User: My target is carbon monoxide dehydrogenase subunit G from Streptomycetaceae, possibly just one domain of it.

Target sequence: MAITVVRSFRVATPAPTVASYLEDFSNTEQWDPGTVRCRRLDPGPLAVGARWENTSRFRGRQATLDYRLVTREPHRLVFHGVNRTVSATDDIAIRPHGDGSLVTYRATLTFKGLLRFAEPILRRSFEDLADAVQVRLRHVLDALPPAPPDPPS

Starting minibinder, 94 residues: MKILTIKEMAKILEKNGIDDVLAVKFKDGGFTKYAAELYNVKKPEEMVKKVKKILKKINYEVTKPYIKKNDDGKTYTVKIVFMLKEDAEKEKLR

The two are predicted to dock like this:
């Protein structure tokens, strides 16, 4: 059973800056109210295959997922997280819009076993989390510095 | 000197009288940086100087301030980018 939520919002921050911030999934600690901690597991620079241990709270319960960066493109980031009972996909599109960006965040949770029968309750909670994430993420992204200024002459 | 968590950094700013602020920690060019966005500031240059003084005490250096006048024509939104002083020195040499 899969639950998908989608939120789109504008930010004043240029797309390259937004993408550079979001590709580091450890930053979910700053913008995702559901994240308790998110720690990088592998060494080296960020690339496809980068891994994080993400511990989140959902409906009063903690779950830890092993997340990976699966897509890294100029206007799209996709993360996939798994544990024994849940998988998650965070599919983030970042499109230039004026001097800022349009961010479209598509989040999918797939529940295994008996949890798949609790969909209406889980859907409502996931929609509420998505609303809270949108508010906080927009504020955090808008606080980032603008693109670097032109080089001095 | 140590890279502070965003909670530790926010607490230092609040303890020093900077309380209408959103702080974000991010990486740029291999360095850890912070952006603090201060709202409804009446005297932006004085605020930048105040924040510089606070950060200097803990060995952080302001690398780039941004000041934008708000629609009310009276107040400003001030964004201050800063990092460890030793990292700022390394970045200048790059």

How does this design sit on the target?

Reply: All structures and binding outcomes here are computed estimates, and none has been measured. The binder lays its strands against target helices and an adjoining loop. On its first strand, Leu22, Val24 and Phe26 cover a largely nonpolar target patch formed by Tyr21, His139, Val140, Ala143, Leu144 and Pro145, while binder Lys25 makes a backbone hydrogen bond to target Gln30. From the other strands, Glu37, Tyr66, Lys79 and Val81 meet the target between Asp142 and Pro146.

User: The first trial takes valine 81 to tyrosine. The valine, on the fourth strand, rests on target Pro145. How does this change engagement?

Reply: Predicted engagement is about unchanged, so the starting design remains the parent sequence, the best so far and the base for substitutions. Tyr81 keeps the proline contact and hydrogen-bonds to the backbone of target Ala143. Losses elsewhere, including binder Lys79's bond to target Leu144, may offset that.

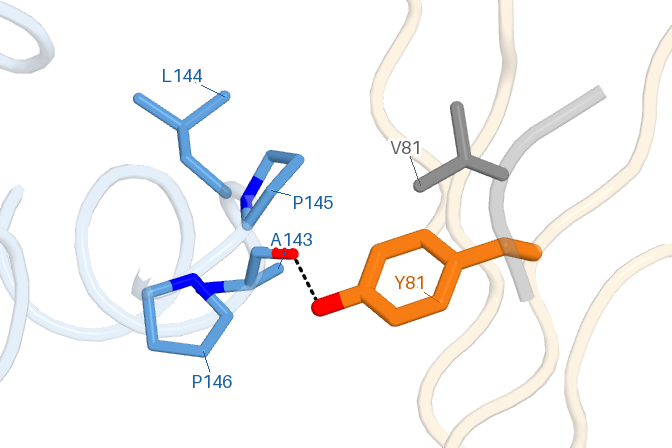
Valine 81 to tyrosine beside target Ala143 and Pro145, with the old side chain gray, the new one orange and target residues blue. Only one of the repeated predictions is pictured each time, with dashes for its possible hydrogen bonds; some don't hold up in repeat predictions, and the text doesn't count them.

User: Binder Phe26 touches target Tyr21, Leu144 and Pro145, sharing the proline with binder Val81. With phenylalanine 26 to isoleucine and valine 81 to alanine, does the binder hold more firmly?

Reply: No, far less firmly in the prediction, and the parent sequence stays. No reliable bound arrangement emerges. Shrinking both side chains probably leaves the target loop poorly covered, though neither can be blamed alone.

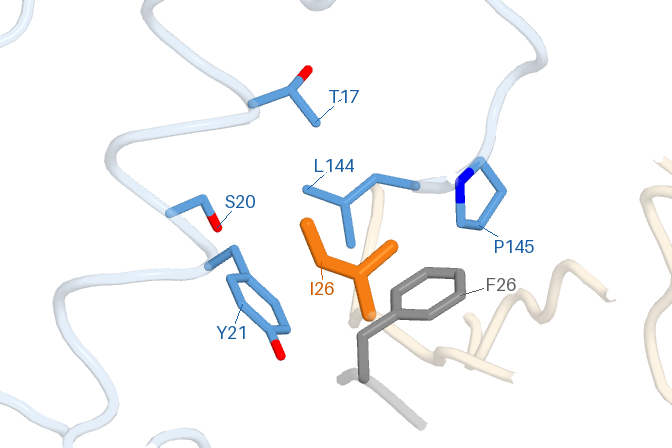
Phenylalanine 26 to isoleucine, near target Tyr21, Leu144 and Pro145.

User: Binder Val24 contacts target Tyr21 and Val140. Binder Lys79 lies against target Ala143 and Leu144 and hydrogen-bonds to the backbone of Asp142 and Leu144. Is valine 24 to leucine plus lysine 79 to leucine preferred over the parent sequence?

Reply: No, the parent sequence is predicted to bind far better and is kept. The variant cannot be placed with confidence. Leucine may crowd position 24, and at 79 its side chain cannot donate hydrogen bonds, but their effects are not separated.

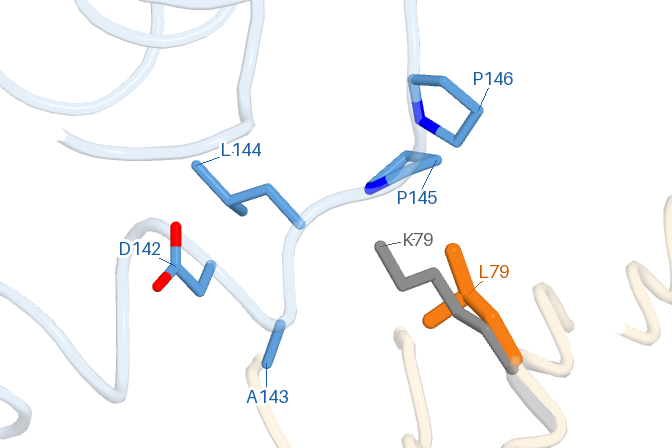
Lysine 79 to leucine, overlaid on the parent sequence's pose beside target Asp142 through Pro146.

User: Binder Glu37, on the second strand, touches target Ala143, and binder Tyr66, on the third, touches target Pro146. Is binding lost with glutamate 37 to valine and tyrosine 66 to arginine?

Reply: No, predicted binding improves, and both substitutions enter the parent sequence. Each new residue keeps its predecessor's partner, though binder Lys79 loses its bond to target Leu144. Valine may suit a nonpolar alanine better than glutamate does, but the contacts don't reveal which substitution helps.

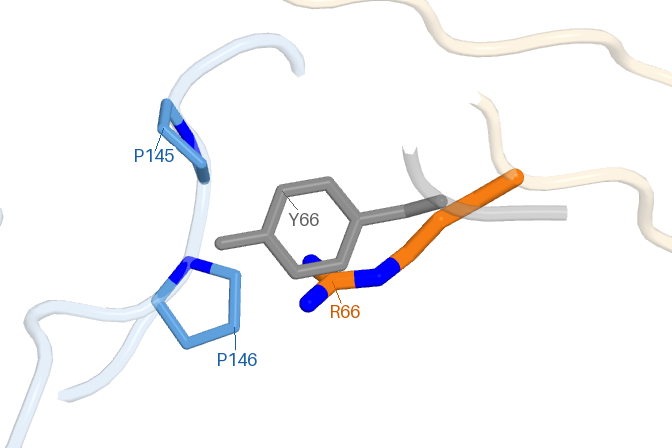
Tyrosine 66 to arginine, beside target Pro145 and Pro146.

User: How does phenylalanine 26 to tyrosine change engagement? It adds a hydroxyl to the ring lying on target Tyr21, Leu144 and Pro145.

Reply: It greatly weakens modelled engagement and is dropped. Of those partners, Tyr26 retains only Pro145, while binder Ile6 gains contact with target Gln30. The hydroxyl may be hard to accommodate as this particular parent sequence sits.

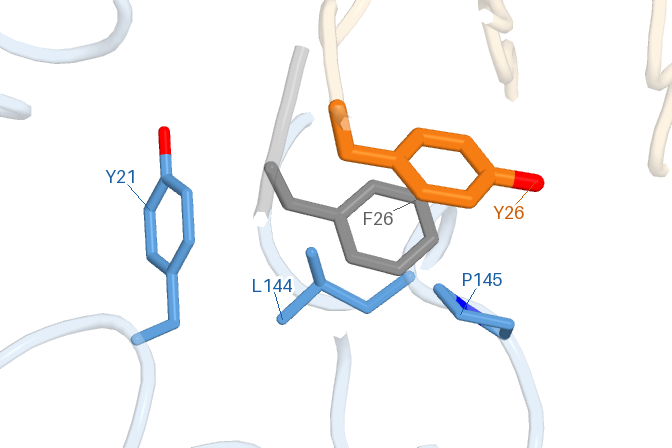
Phenylalanine 26 to tyrosine, with target Tyr21, Leu144 and Pro145.

User: Binder Leu22 leans on target His139. With leucine 22 to glutamine, is the hold firmer?

Reply: No, the computed hold is much weaker, so leucine stays. No dependable placement is found. A polar amide is probably a poor replacement for hydrocarbon against this helix face.

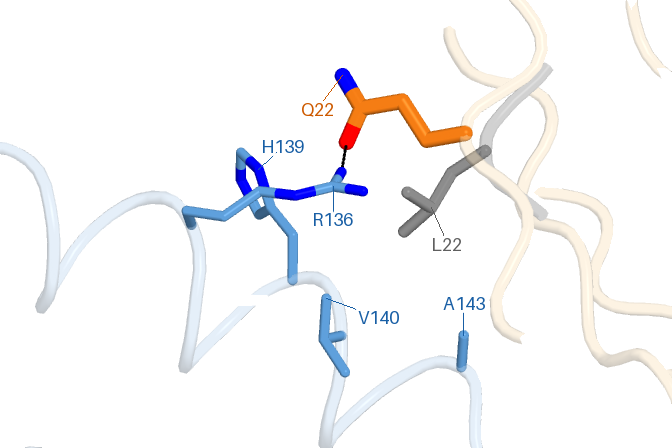
Leucine 22 to glutamine, near target His139, Val140 and Ala143.

User: Binder Lys79 hydrogen-bonds to the backbone of target Asp142. Is lysine 79 to arginine preferred?

Reply: No, the parent sequence is expected to bind better and is retained. Arg79 only grazes that aspartate, without the hydrogen bond. Since the charge is conserved, lysine's reach and compact tip seem to matter.

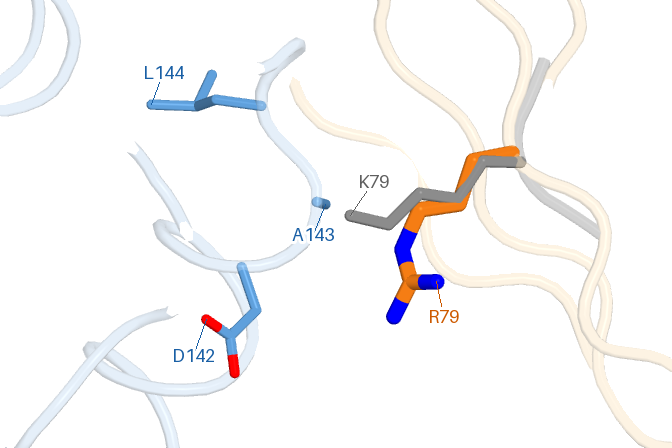
Lysine 79 to arginine, with target Asp142, Ala143 and Leu144.

User: Ile6, in the binder's first helix, just brushes target Gln30. Is binding lost with isoleucine 6 to alanine?

Reply: No, the prediction shows a gain, and Ala6 joins the parent sequence. It too only brushes the glutamine, so the contacts don't explain the improvement. Perhaps a smaller side chain lets the binder settle more easily.

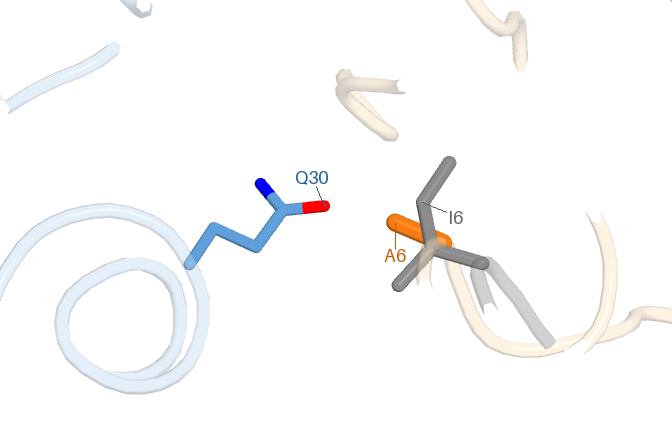
Isoleucine 6 to alanine, beside target Gln30.

User: How does leucine 22 to valine, at the contact with target His139, change engagement?

Reply: It sharply weakens predicted engagement and is not kept. Val22 touches target His139 and Val140, but binder Phe26 loses target Tyr21. The shorter, beta-branched side chain may reseat the strand at the expense of packing farther along.

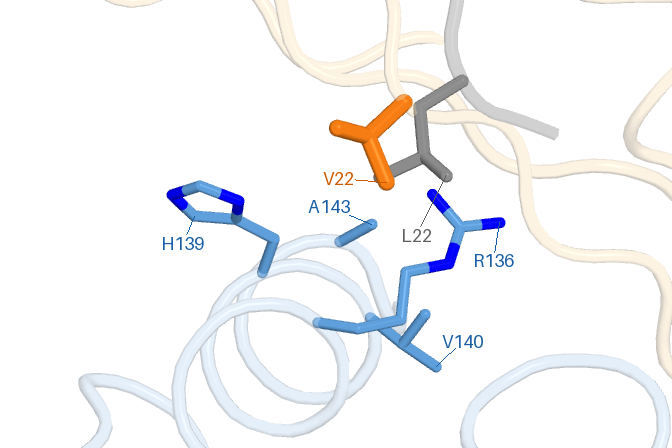
Leucine 22 to valine, near target His139, Val140 and Ala143.

User: With leucine 22 to serine at that same histidine contact, does the binder hold more firmly?

Reply: No, far less firmly as modelled, so leucine stays again. Ser22 merely skims target Arg136, His139 and Val140, and the binder shifts. New contacts form elsewhere, but binder Phe26 leaves target Tyr21 and Leu144, and binder Val81 leaves target Pro145. Together with glutamine and valine, this suggests the position needs both leucine's length and its nonpolar character.

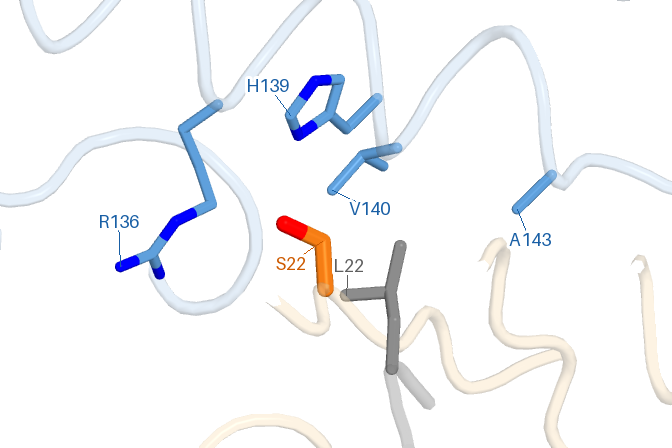
Leucine 22 to serine, near target Arg136, His139 and Val140.

User: Binder Arg66 now rests against target Pro145. Is arginine 66 to leucine preferred over the parent sequence?

Reply: No, neither is predicted to bind better, and arginine remains. Leu66 hardly reaches target Pro146, and binder Val81 loses target Pro145, but binder Lys79 regains its bond to target Leu144. These changes may balance, and a positive charge at 66 appears dispensable.

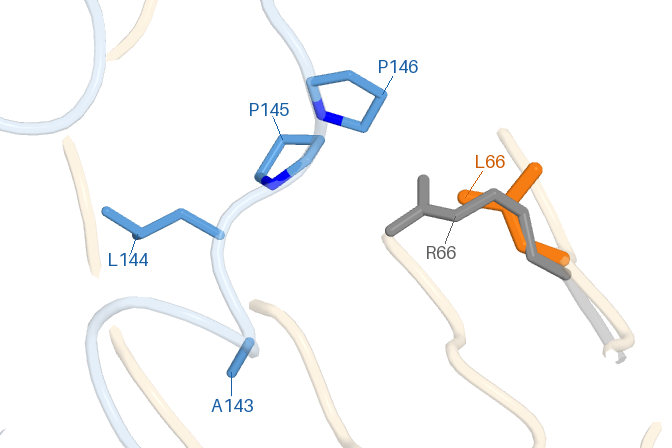
Arginine 66 to leucine, near target Pro145 and Pro146.

User: Binder Phe26 still meets target Tyr21, Leu144 and Pro145. Is binding lost with phenylalanine 26 to tyrosine in the current parent sequence?

Reply: No, predicted binding is preserved, though without a gain phenylalanine stays. This time Tyr26 keeps all those partners. The binder differs from the earlier tyrosine variant only by Ala6, which may give it freedom to accommodate the hydroxyl.

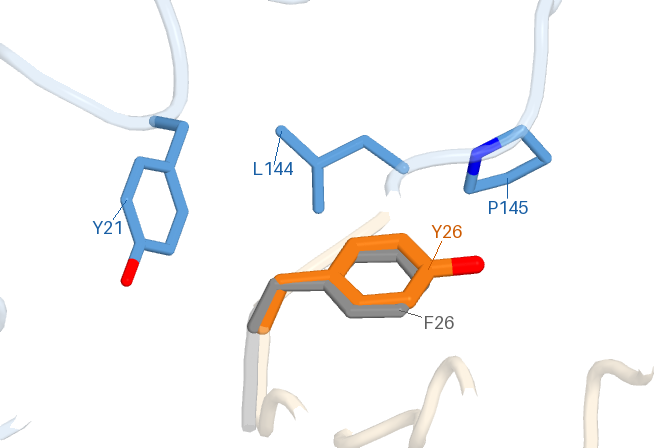
Phenylalanine 26 to tyrosine, beside target Tyr21, Leu144 and Pro145.

User: Binder Val81 sits on target Pro145. How does valine 81 to tyrosine change engagement in this parent sequence?

Reply: It strengthens computed engagement, and Tyr81 is carried forward. It lies against target Leu144 and Pro145 and hydrogen-bonds to the backbone of target Ala143, which binder Val24 and Lys79 now also touch. Unlike in the first trial, the new bond costs no contacts elsewhere, which may explain the different outcome.

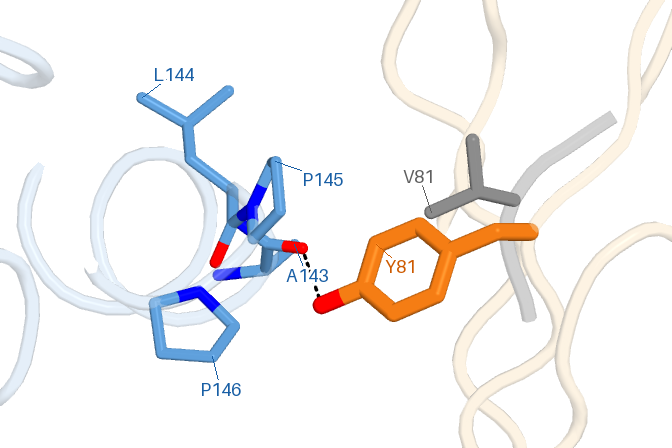
Valine 81 to tyrosine, with target Ala143, Leu144 and Pro145.

User: Binder Val24 nestles among target Tyr21, Val140 and Ala143. With valine 24 to phenylalanine, is the hold firmer?

Reply: No, the predicted hold is far weaker, and valine is kept. The complex has no trustworthy arrangement. The ring is probably too large for this central site, consistent with the earlier variant that included leucine here.

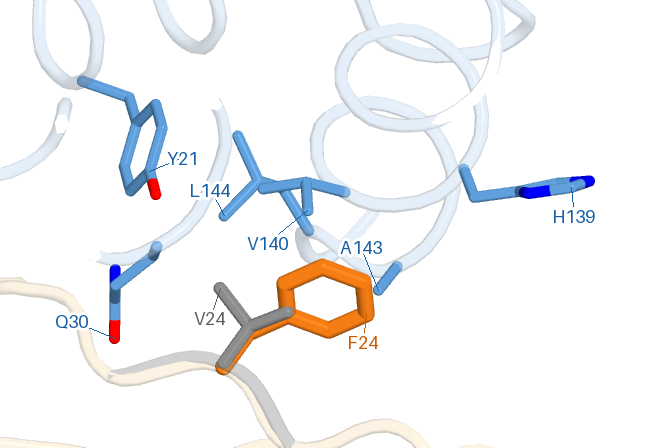
Valine 24 to phenylalanine, overlaid on the parent sequence's pose near target Tyr21, Val140 and Ala143.

User: Is binding lost with phenylalanine 26 to aspartate, replacing the ring on target Tyr21, Leu144 and Pro145?

Reply: Yes, modelled binding declines steeply, and the parent sequence stands. Asp26 finds no stable partner. The binder moves, its Asp20 forming a salt bridge with target Arg136 while its Leu22 and Val24 lose target His139 and Val140, respectively. A short, charged side chain probably cannot cover this nonpolar patch.

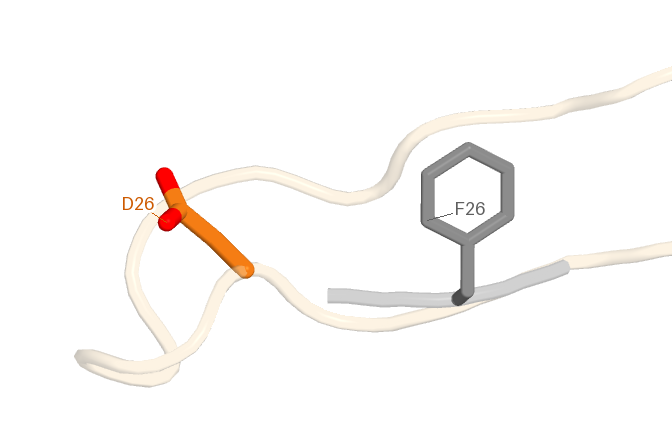
Phenylalanine 26 to aspartate, with the earlier binder overlaid on the new pose and no target residue near enough to draw.

User: Is phenylalanine 26 to methionine preferred, replacing that ring on the same target patch?

Reply: No, the parent sequence is predicted to bind better and stays. Met26 keeps the ring's partners and adds target Thr17, but binder Val24 loses target Tyr21 and Ala143. A flexible chain may support neighbouring packing less well than a flat ring, even while making new contacts.

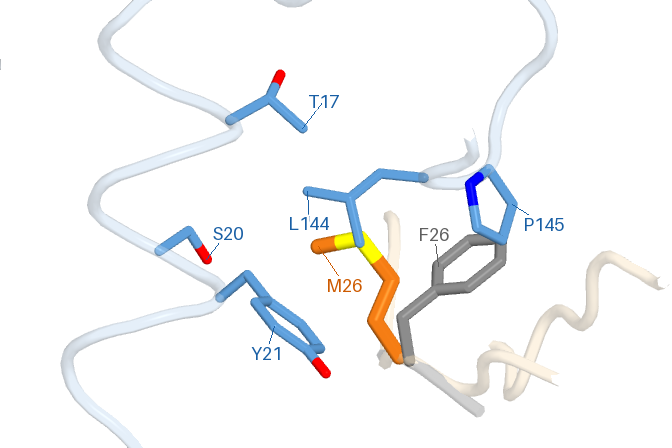
Phenylalanine 26 to methionine, with target Thr17, Tyr21, Leu144 and Pro145.

User: Which design ranks best overall?

Reply: The one combining isoleucine 6 to alanine, glutamate 37 to valine, tyrosine 66 to arginine and valine 81 to tyrosine. It is predicted to bind far better than the start, with a confidently modelled interface.

Final sequence: MKILTAKEMAKILEKNGIDDVLAVKFKDGGFTKYAAVLYNVKKPEEMVKKVKKILKKINYEVTKPRIKKNDDGKTYTVKIYFMLKEDAEKEKLR

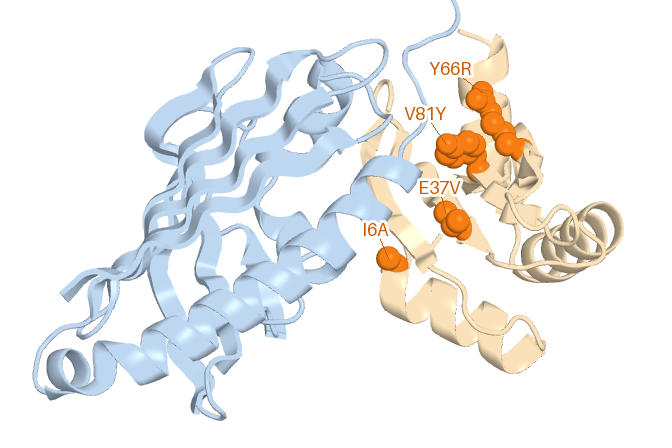
The whole final complex, with the target pale blue, the binder pale orange and side chains that differ from the start as orange spheres.

User: What does this target want from a binder?

Reply: The predictions favor a closely fitted nonpolar row on the binder's first strand: leucine at 22 against target His139 and Val140, compact valine at 24 among target Tyr21, Val140 and Ala143, and phenylalanine at 26 over target Tyr21, Leu144 and Pro145. Tyrosine at 26 is tolerated only in the binder carrying Ala6.

Where the target helix becomes a loop, they favor hydrogen bonds to its backbone, from binder Lys79 to target Asp142 and, with the other retained substitutions present, from binder Tyr81 to target Ala143. A small residue at binder position 6 is preferred near target Gln30, which also keeps its backbone hydrogen bond with binder Lys25. Binder Val37 and Arg66 are favored as a pair, though leucine serves about as well at 66.

The predictions argue against shorter or polar side chains at binder position 22, bulk at 24, losing the aromatic ring at 26, and replacing lysine at 79, even with arginine.